The target is L antigen family member 3 from Coccinellidae, possibly a single domain of it: MSNKCEETTTLCIEIPFPSSRLAEVALHSLRVDTEPKRGGTTKTLEVVDNKLITYFAGSNLGSIRVSVNSFFDNIHIIKESIQLLGEPVSEHYSYLNNA

The starting binder is a nanobody, numbered sequentially along its chain: QVQLQESGGGLVQAGGSLRLSCTASGRISSNASIGWFRQAPGKDREFVAAINLALDRTDNAGSVKGRFTISRDNAKNTVYLQMNSLKPEDTAVYYCAALLQGSVRSPEFYDYWGQGTQVTVSS

Predicted complex (target, then binder):
Amino acid sequence: MSNKCEETTTLCIEIPFPSSRLAEVALHSLRVDTEPKRGGTTKTLEVVDNKLITYFAGSNLGSIRVSVNSFFDNIHIIKESIQLLGEPVSEHYSYLNNA
Amino acid sequence: QVQLQESGGGLVQAGGSLRLSCTASGRISSNASIGWFRQAPGKDREFVAAINLALDRTDNAGSVKGRFTISRDNAKNTVYLQMNSLKPEDTAVYYCAALLQGSVRSPEFYDYWGQGTQVTVSS
């Protein structure tokens, strides 16, 4: 394991997606969140099959918590976008947009 | 900016071996992956193998598993693709590519590309 130093805390989160393609799109979306340089958390991403696997490492648990919270906020947005793309178009949407 | 340079391509008989090299210039993140892709005439670019530099984890396409091995030399900033038991269907232009963060197989997500090196396997 390249992450063998015990001076840092490591957390691994696996998020399944309906396809490997969607997991790759999610990875691409999440990489735009560059880790802070100062006291920050590093984030390493990979796609295996249909799963997005994310590794968080840092020396400060508070910084890791902030990065994980941001990660889950972004995952929520991505999953909501996937759900909307698969939903049928309805009059409900037309009414809300036209108001 | 990252520049990638492939070398080691050429003509080889079926059953033979070649080793491709990809040397990177510029700063590559420790979270990056380096991958090899190939493109035969009239075909789409195809994933061959990749190494995730942060995880030191390799991934090989099923079609080359057991025959091709990807490896790295950090001192030389170089990634290698050892190609053994070559077949005529391995004939293609081989491209080295860098993904600055993460690991994926789809070529469209890779950030930097080399110019390619021709590998021709004769029967």

Every structure and outcome here comes from computational prediction, not from an experiment.

## Variant 1: V104G + E108R

In the binder's CDR3, V104 packs against the target's E24, L27 and V47, while E108 forms a salt bridge with the target's R21. Grafting V104G + E108R onto the starting design greatly loosens its predicted grip, leaving no reliable pose. Glycine removes the packing side chain and arginine puts like charges together, so either could be responsible.

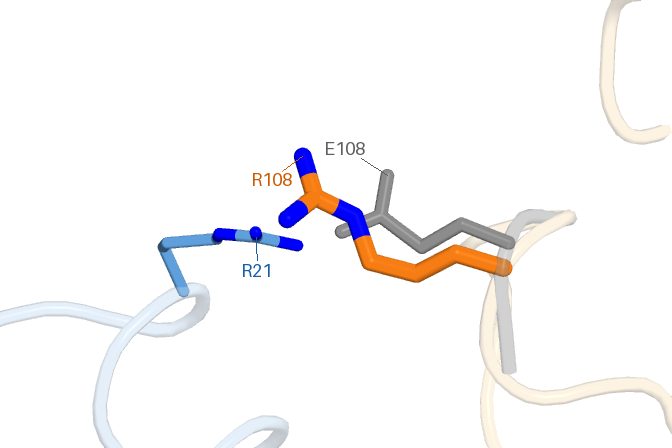
E108R near the target's R21, overlaid on the earlier pose, with the old side chain gray, the new one orange and target residues blue. Each close-up shows one of several predicted models, with close polar atoms joined by dashes; the text counts only contacts that most of the models share.

## Variant 2: G102Y + E108Y

G102 in CDR3 only grazes the target's L27 and L45, and E108 pairs with its R21. According to the prediction, G102Y + E108Y makes the binder much worse at holding the target. No dependable pose emerges. A ring may not fit where glycine sat, and the salt bridge cannot form, but the two effects are inseparable here.

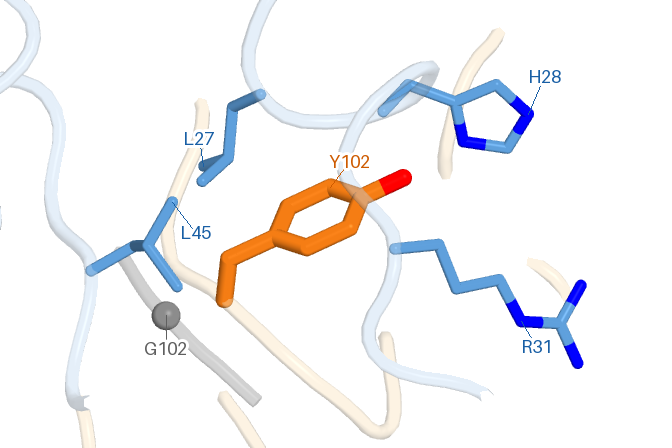
G102Y with the target's L27, H28, R31 and L45.

## Variant 3: V104N

This time V104, which sits between the target's helical E24 and L27 and its strand residue V47, changes alone. Per the model, V104N probably lowers affinity sharply, and the binder's placement becomes uncertain. Asparagine is close to valine in size, so its polarity is the likely problem on this largely hydrophobic patch.

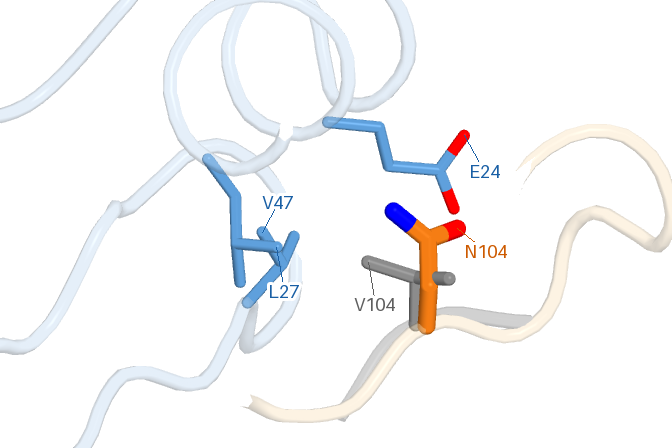
V104N overlaid on the earlier pose, with the target's E24, L27 and V47.

## Variant 4: Q101K + S106A

In CDR3, Q101 lies against the target's R31 and L45 and hydrogen-bonds to its K43 backbone. S106 bonds to the target's E24 through both backbone and side chain. Once Q101K + S106A is made, the predicted interaction is badly undermined, with no convincing pose. Positive charge near R31, the missing serine hydroxyl, or both may be to blame.

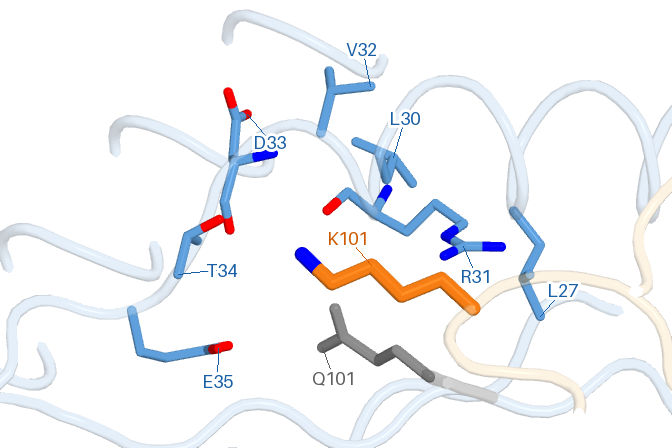
Q101K overlaid on the earlier pose, with target residues including L27, R31 and D33.

## Variant 5: L55R

The binder's L55, in CDR2, rests on the target's strand residues T44, E46 and Y55. Grafting L55R onto the best design so far, still the starting one, greatly weakens its modelled grip. The pose is unresolved. In this version of the binder, leucine's packing may be hard to spare.

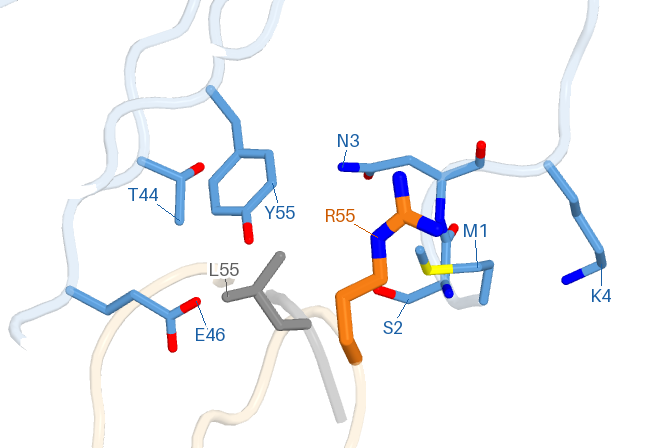
L55R overlaid on the earlier pose, with target residues including T44, E46 and Y55.

## Variant 6: R105N

R105 in CDR3 hydrogen-bonds to the target's E24 through its backbone. According to the prediction, R105N makes the binder far worse at holding on, and it finds no settled position. The contacts don't explain this, since asparagine has the same backbone. Arginine may help shape the loop or complement E24's charge.

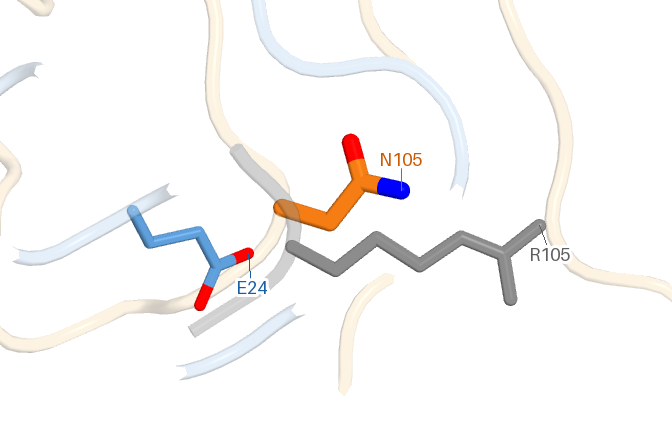
R105N with the target's E24.

## Variant 7: R57Y

R57 in CDR2 lies along the target's E46, forms a salt bridge with it and hydrogen-bonds to the target's Y55. Per the model, R57Y probably causes a large drop in affinity. No trustworthy pose remains, plausibly because tyrosine cannot replace the charge pairing with E46.

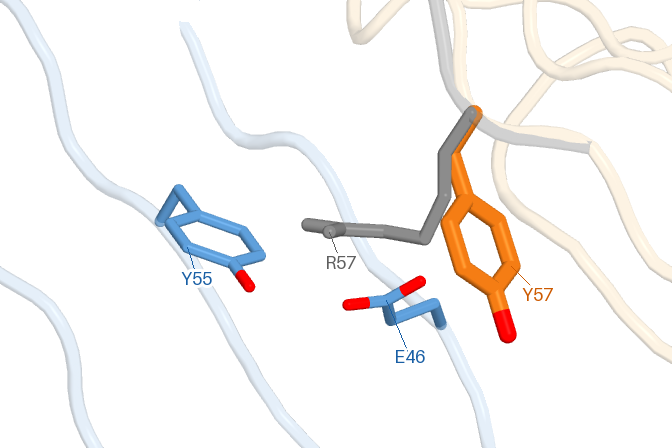
R57Y overlaid on the earlier pose, with the target's E46 and Y55.

## Variant 8: L100A

L100 in CDR3 just brushes R31, on a target loop. Once L100A is made, the computed interaction is weakened and the pose becomes doubtful. So light a contact hardly accounts for that, and leucine may instead support the binder's own loop.

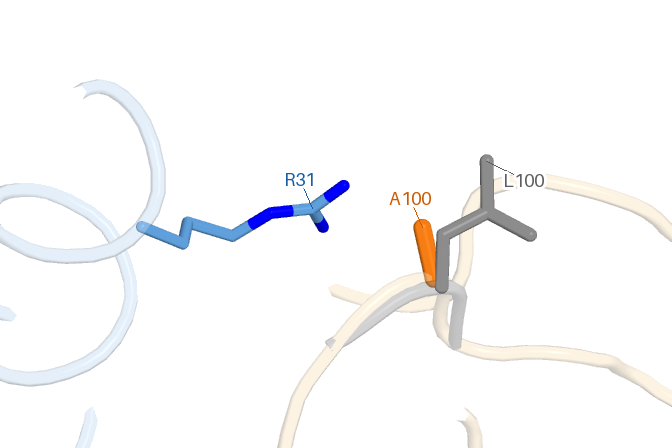
L100A overlaid on the earlier pose, with the target's R31.

## Variant 9: L99P

The neighboring L99 also makes only glancing contact with the target's R31. Grafting L99P onto the best design so far loosens its predicted grip, with no clear pose. Proline restricts the backbone and lacks an amide hydrogen, which could distort the base of CDR3.

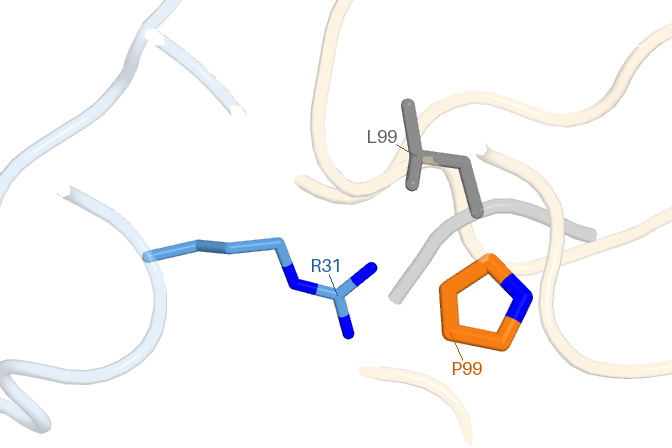
L99P overlaid on the earlier pose, with the target's R31.

## Variant 10: S106G

Here S106, with its backbone and side-chain bonds to the target's E24, is mutated alone. According to the prediction, S106G makes the binder worse at holding the target, and its placement is unreliable. Glycine, like the earlier alanine, lacks the hydroxyl, suggesting that the side-chain bond matters.

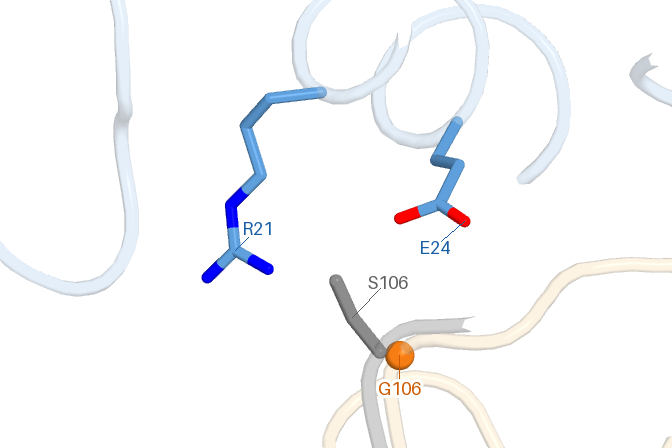
S106G with the target's R21 and E24.

## Variant 11: L55N

The binder's L55 again gives up its place against the target's T44, E46 and Y55. Per the model, L55N probably lowers affinity, and no firm pose results. A short polar side chain seems a poor substitute for leucine's packing here.

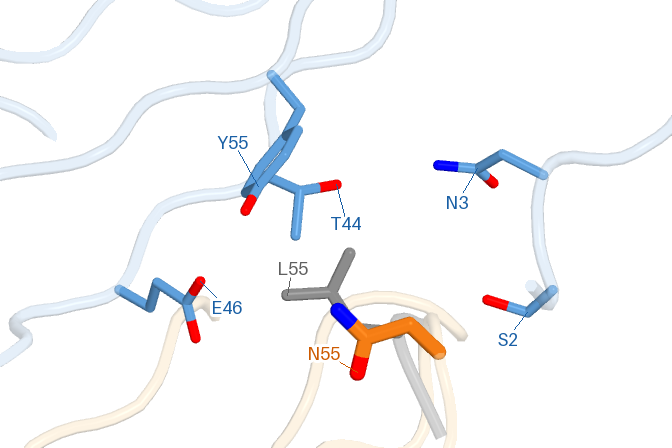
L55N overlaid on the earlier pose, with target residues including T44, E46 and Y55.

## Variant 12: L100G

L100, at the fringe of the target's R31, now loses its whole side chain. Once L100G is made, the modelled interaction is severely undermined, with no credible pose. The loss exceeds alanine's, which fits the idea that leucine steadies CDR3 and glycine makes it floppier.

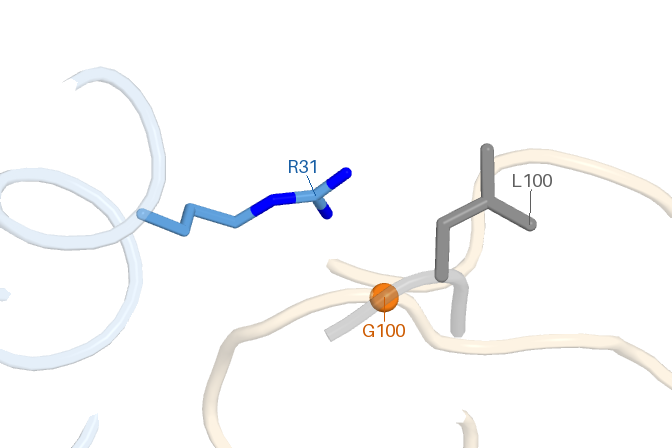
L100G overlaid on the earlier pose, with the target's R31.

## Variant 13: F109M

F109 in CDR3 covers the target's helical residues R21, E24, V25 and H28. Grafting F109M onto the best design so far reduces its expected grip and leaves the pose uncertain. Methionine is hydrophobic too, so the ring's broad, rigid shape probably matters.

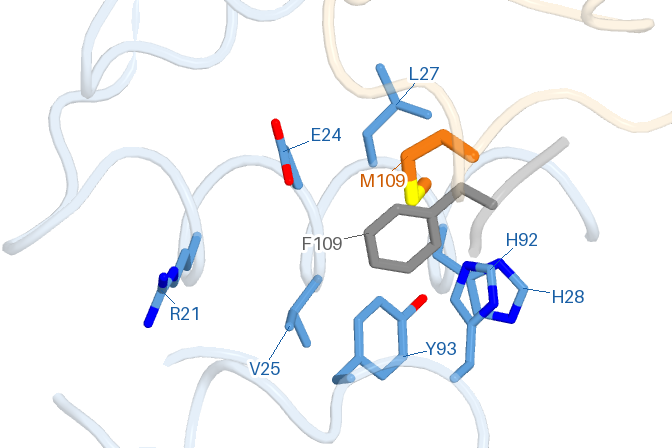
F109M with target residues including R21, E24, V25 and H28.

## Variant 14: N52L

N52 in CDR2 sits just at the edge of contact with the target's T44, L45 and E46. According to the prediction, N52L makes the binder better at holding the target, and it is carried forward.

L52 packs against the target's T44 and E46, while the binder's L55 lets go of E46. In CDR1, N31 gains a hydrogen bond to the target's K43 backbone. Leucine probably fits the nonpolar parts of these strand side chains more snugly than asparagine does.

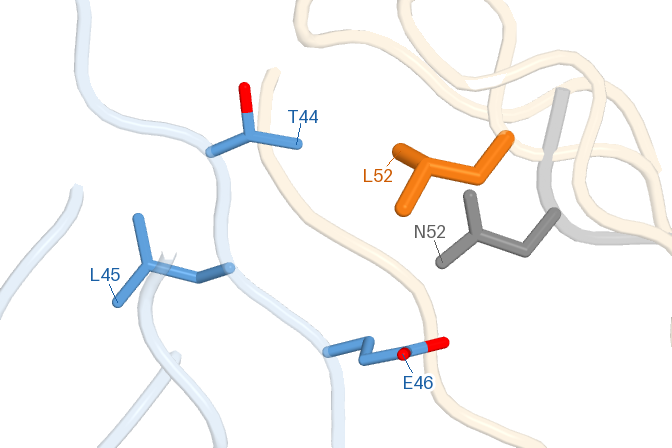
N52L with the target's T44, L45 and E46.

## Variant 15: L55R + S103R

With L52 in place, the binder's L55 touches the target's T44 and Y55. S103 in CDR3 pairs backbone to backbone with the target's L45 and V47 and lies against E46. Per the model, L55R + S103R probably boosts affinity greatly, and both mutations join the best design so far.

R103 keeps those contacts, adding a salt bridge with E46 and a hydrogen bond to the V47 backbone. R55 packs only on the target's Y55. The new charge pairing is a plausible source of the gain, but S103R is never tested alone. L55R fared badly by itself, so its effect may depend on context, perhaps because L52 now covers T44 and E46.

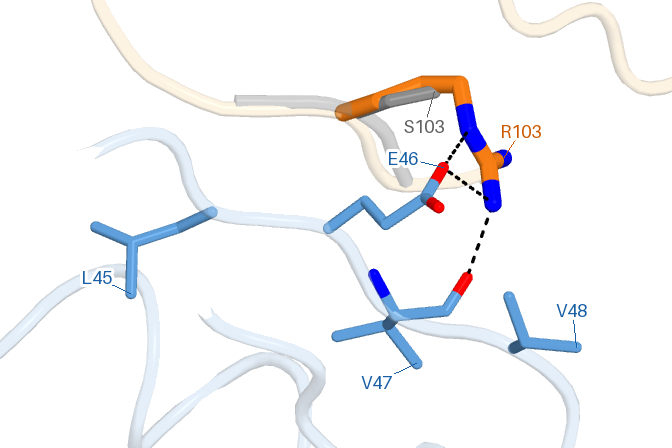
S103R with the target's L45, E46, V47 and V48.

## Variant 16: R55W + V104Q

The binder's R55 leans on the target's Y55, and V104 nestles against the target's E24, L27 and V47. Once R55W + V104Q is made, the predicted interaction is weakened.

W55 keeps the tyrosine contact and also reaches the target's T10. Q104 hydrogen-bonds to the E24 backbone and still touches E24 and V47, but no longer L27, and the binder's R105 loses its bond to E24. A polar residue at 104 again looks unsuitable, though tryptophan may share the blame.

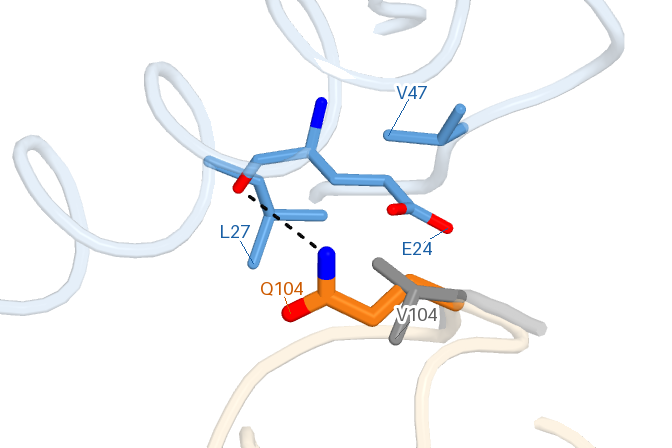
V104Q with the target's E24, L27 and V47.

## Variant 17: R55I + L100Y

The starting point again has R55 on the target's Y55 and L100 skimming its R31. Grafting R55I + L100Y onto the best design so far greatly loosens its predicted grip.

The binder shifts. I55 still touches the target's Y55, as L52 now does, and Y100 packs against the target's V32 and D33 and bonds to their backbones. The binder's S30 gains hydrogen bonds to the target's E35. However, N31 loses its bond to T44, and L52 and R57 stop packing on E46. The new contacts apparently fail to repay those lost along the strand, though neither mutation can be singled out.

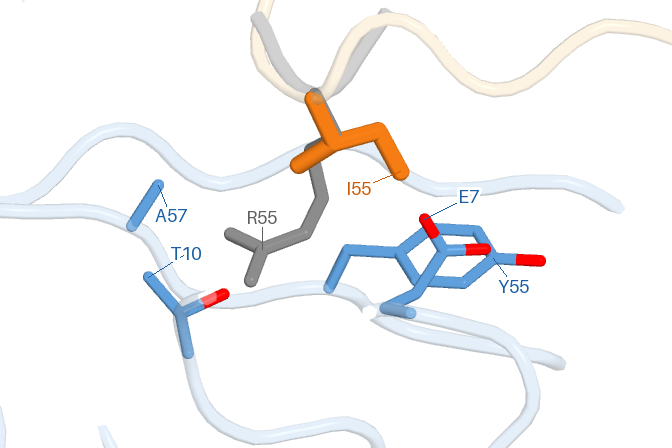
R55I with the target's E7, T10, Y55 and A57, the old binder overlaid on the new pose.

## What the target wants

The best design overall is variant 15, carrying N52L + L55R + S103R. It is predicted to bind far better than the start, with moderate confidence in the modelled interface.

Its sequence is: QVQLQESGGGLVQAGGSLRLSCTASGRISSNASIGWFRQAPGKDREFVAAILLARDRTDNAGSVKGRFTISRDNAKNTVYLQMNSLKPEDTAVYYCAALLQGRVRSPEFYDYWGQGTQVTVSS

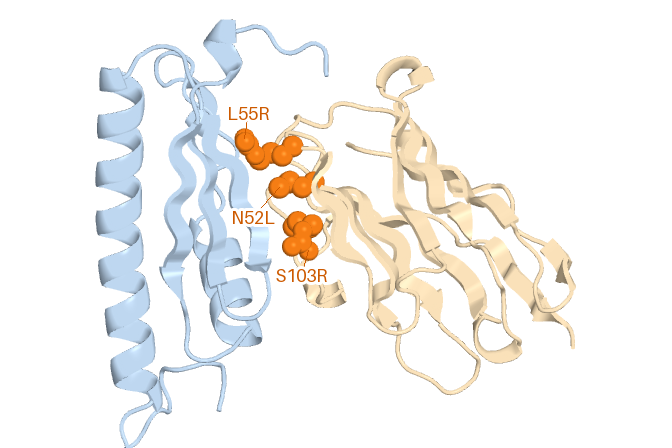
The final complex, with the target pale blue, the binder pale orange and the mutated side chains as orange spheres.

Along the target's K43–V47 strand, the predictions favor backbone pairing from binder position 103 and positive charge around E46, supplied by R57 and R103. They also favor leucine at 52 for packing, with N31 and Q101 providing hydrogen bonds nearby. Position 55 depends on context: leucine does best in the starting design, while arginine works alongside L52 and R103.

On the target's helical surface, the predictions favor a compact hydrophobic residue at binder position 104, a serine hydroxyl at 106 and an aromatic ring at 109. The binder's E108 and D111 form salt bridges with the target's R21 and R31, though neither is tested alone.

The predictions argue against polar residues at 104, tyrosine at 57, and disturbing the binder's L99, L100 or R105, whose side chains seem to matter more than their contacts suggest. Extra contacts elsewhere do not appear to help when they come at the cost of those around the target's E24 and E46.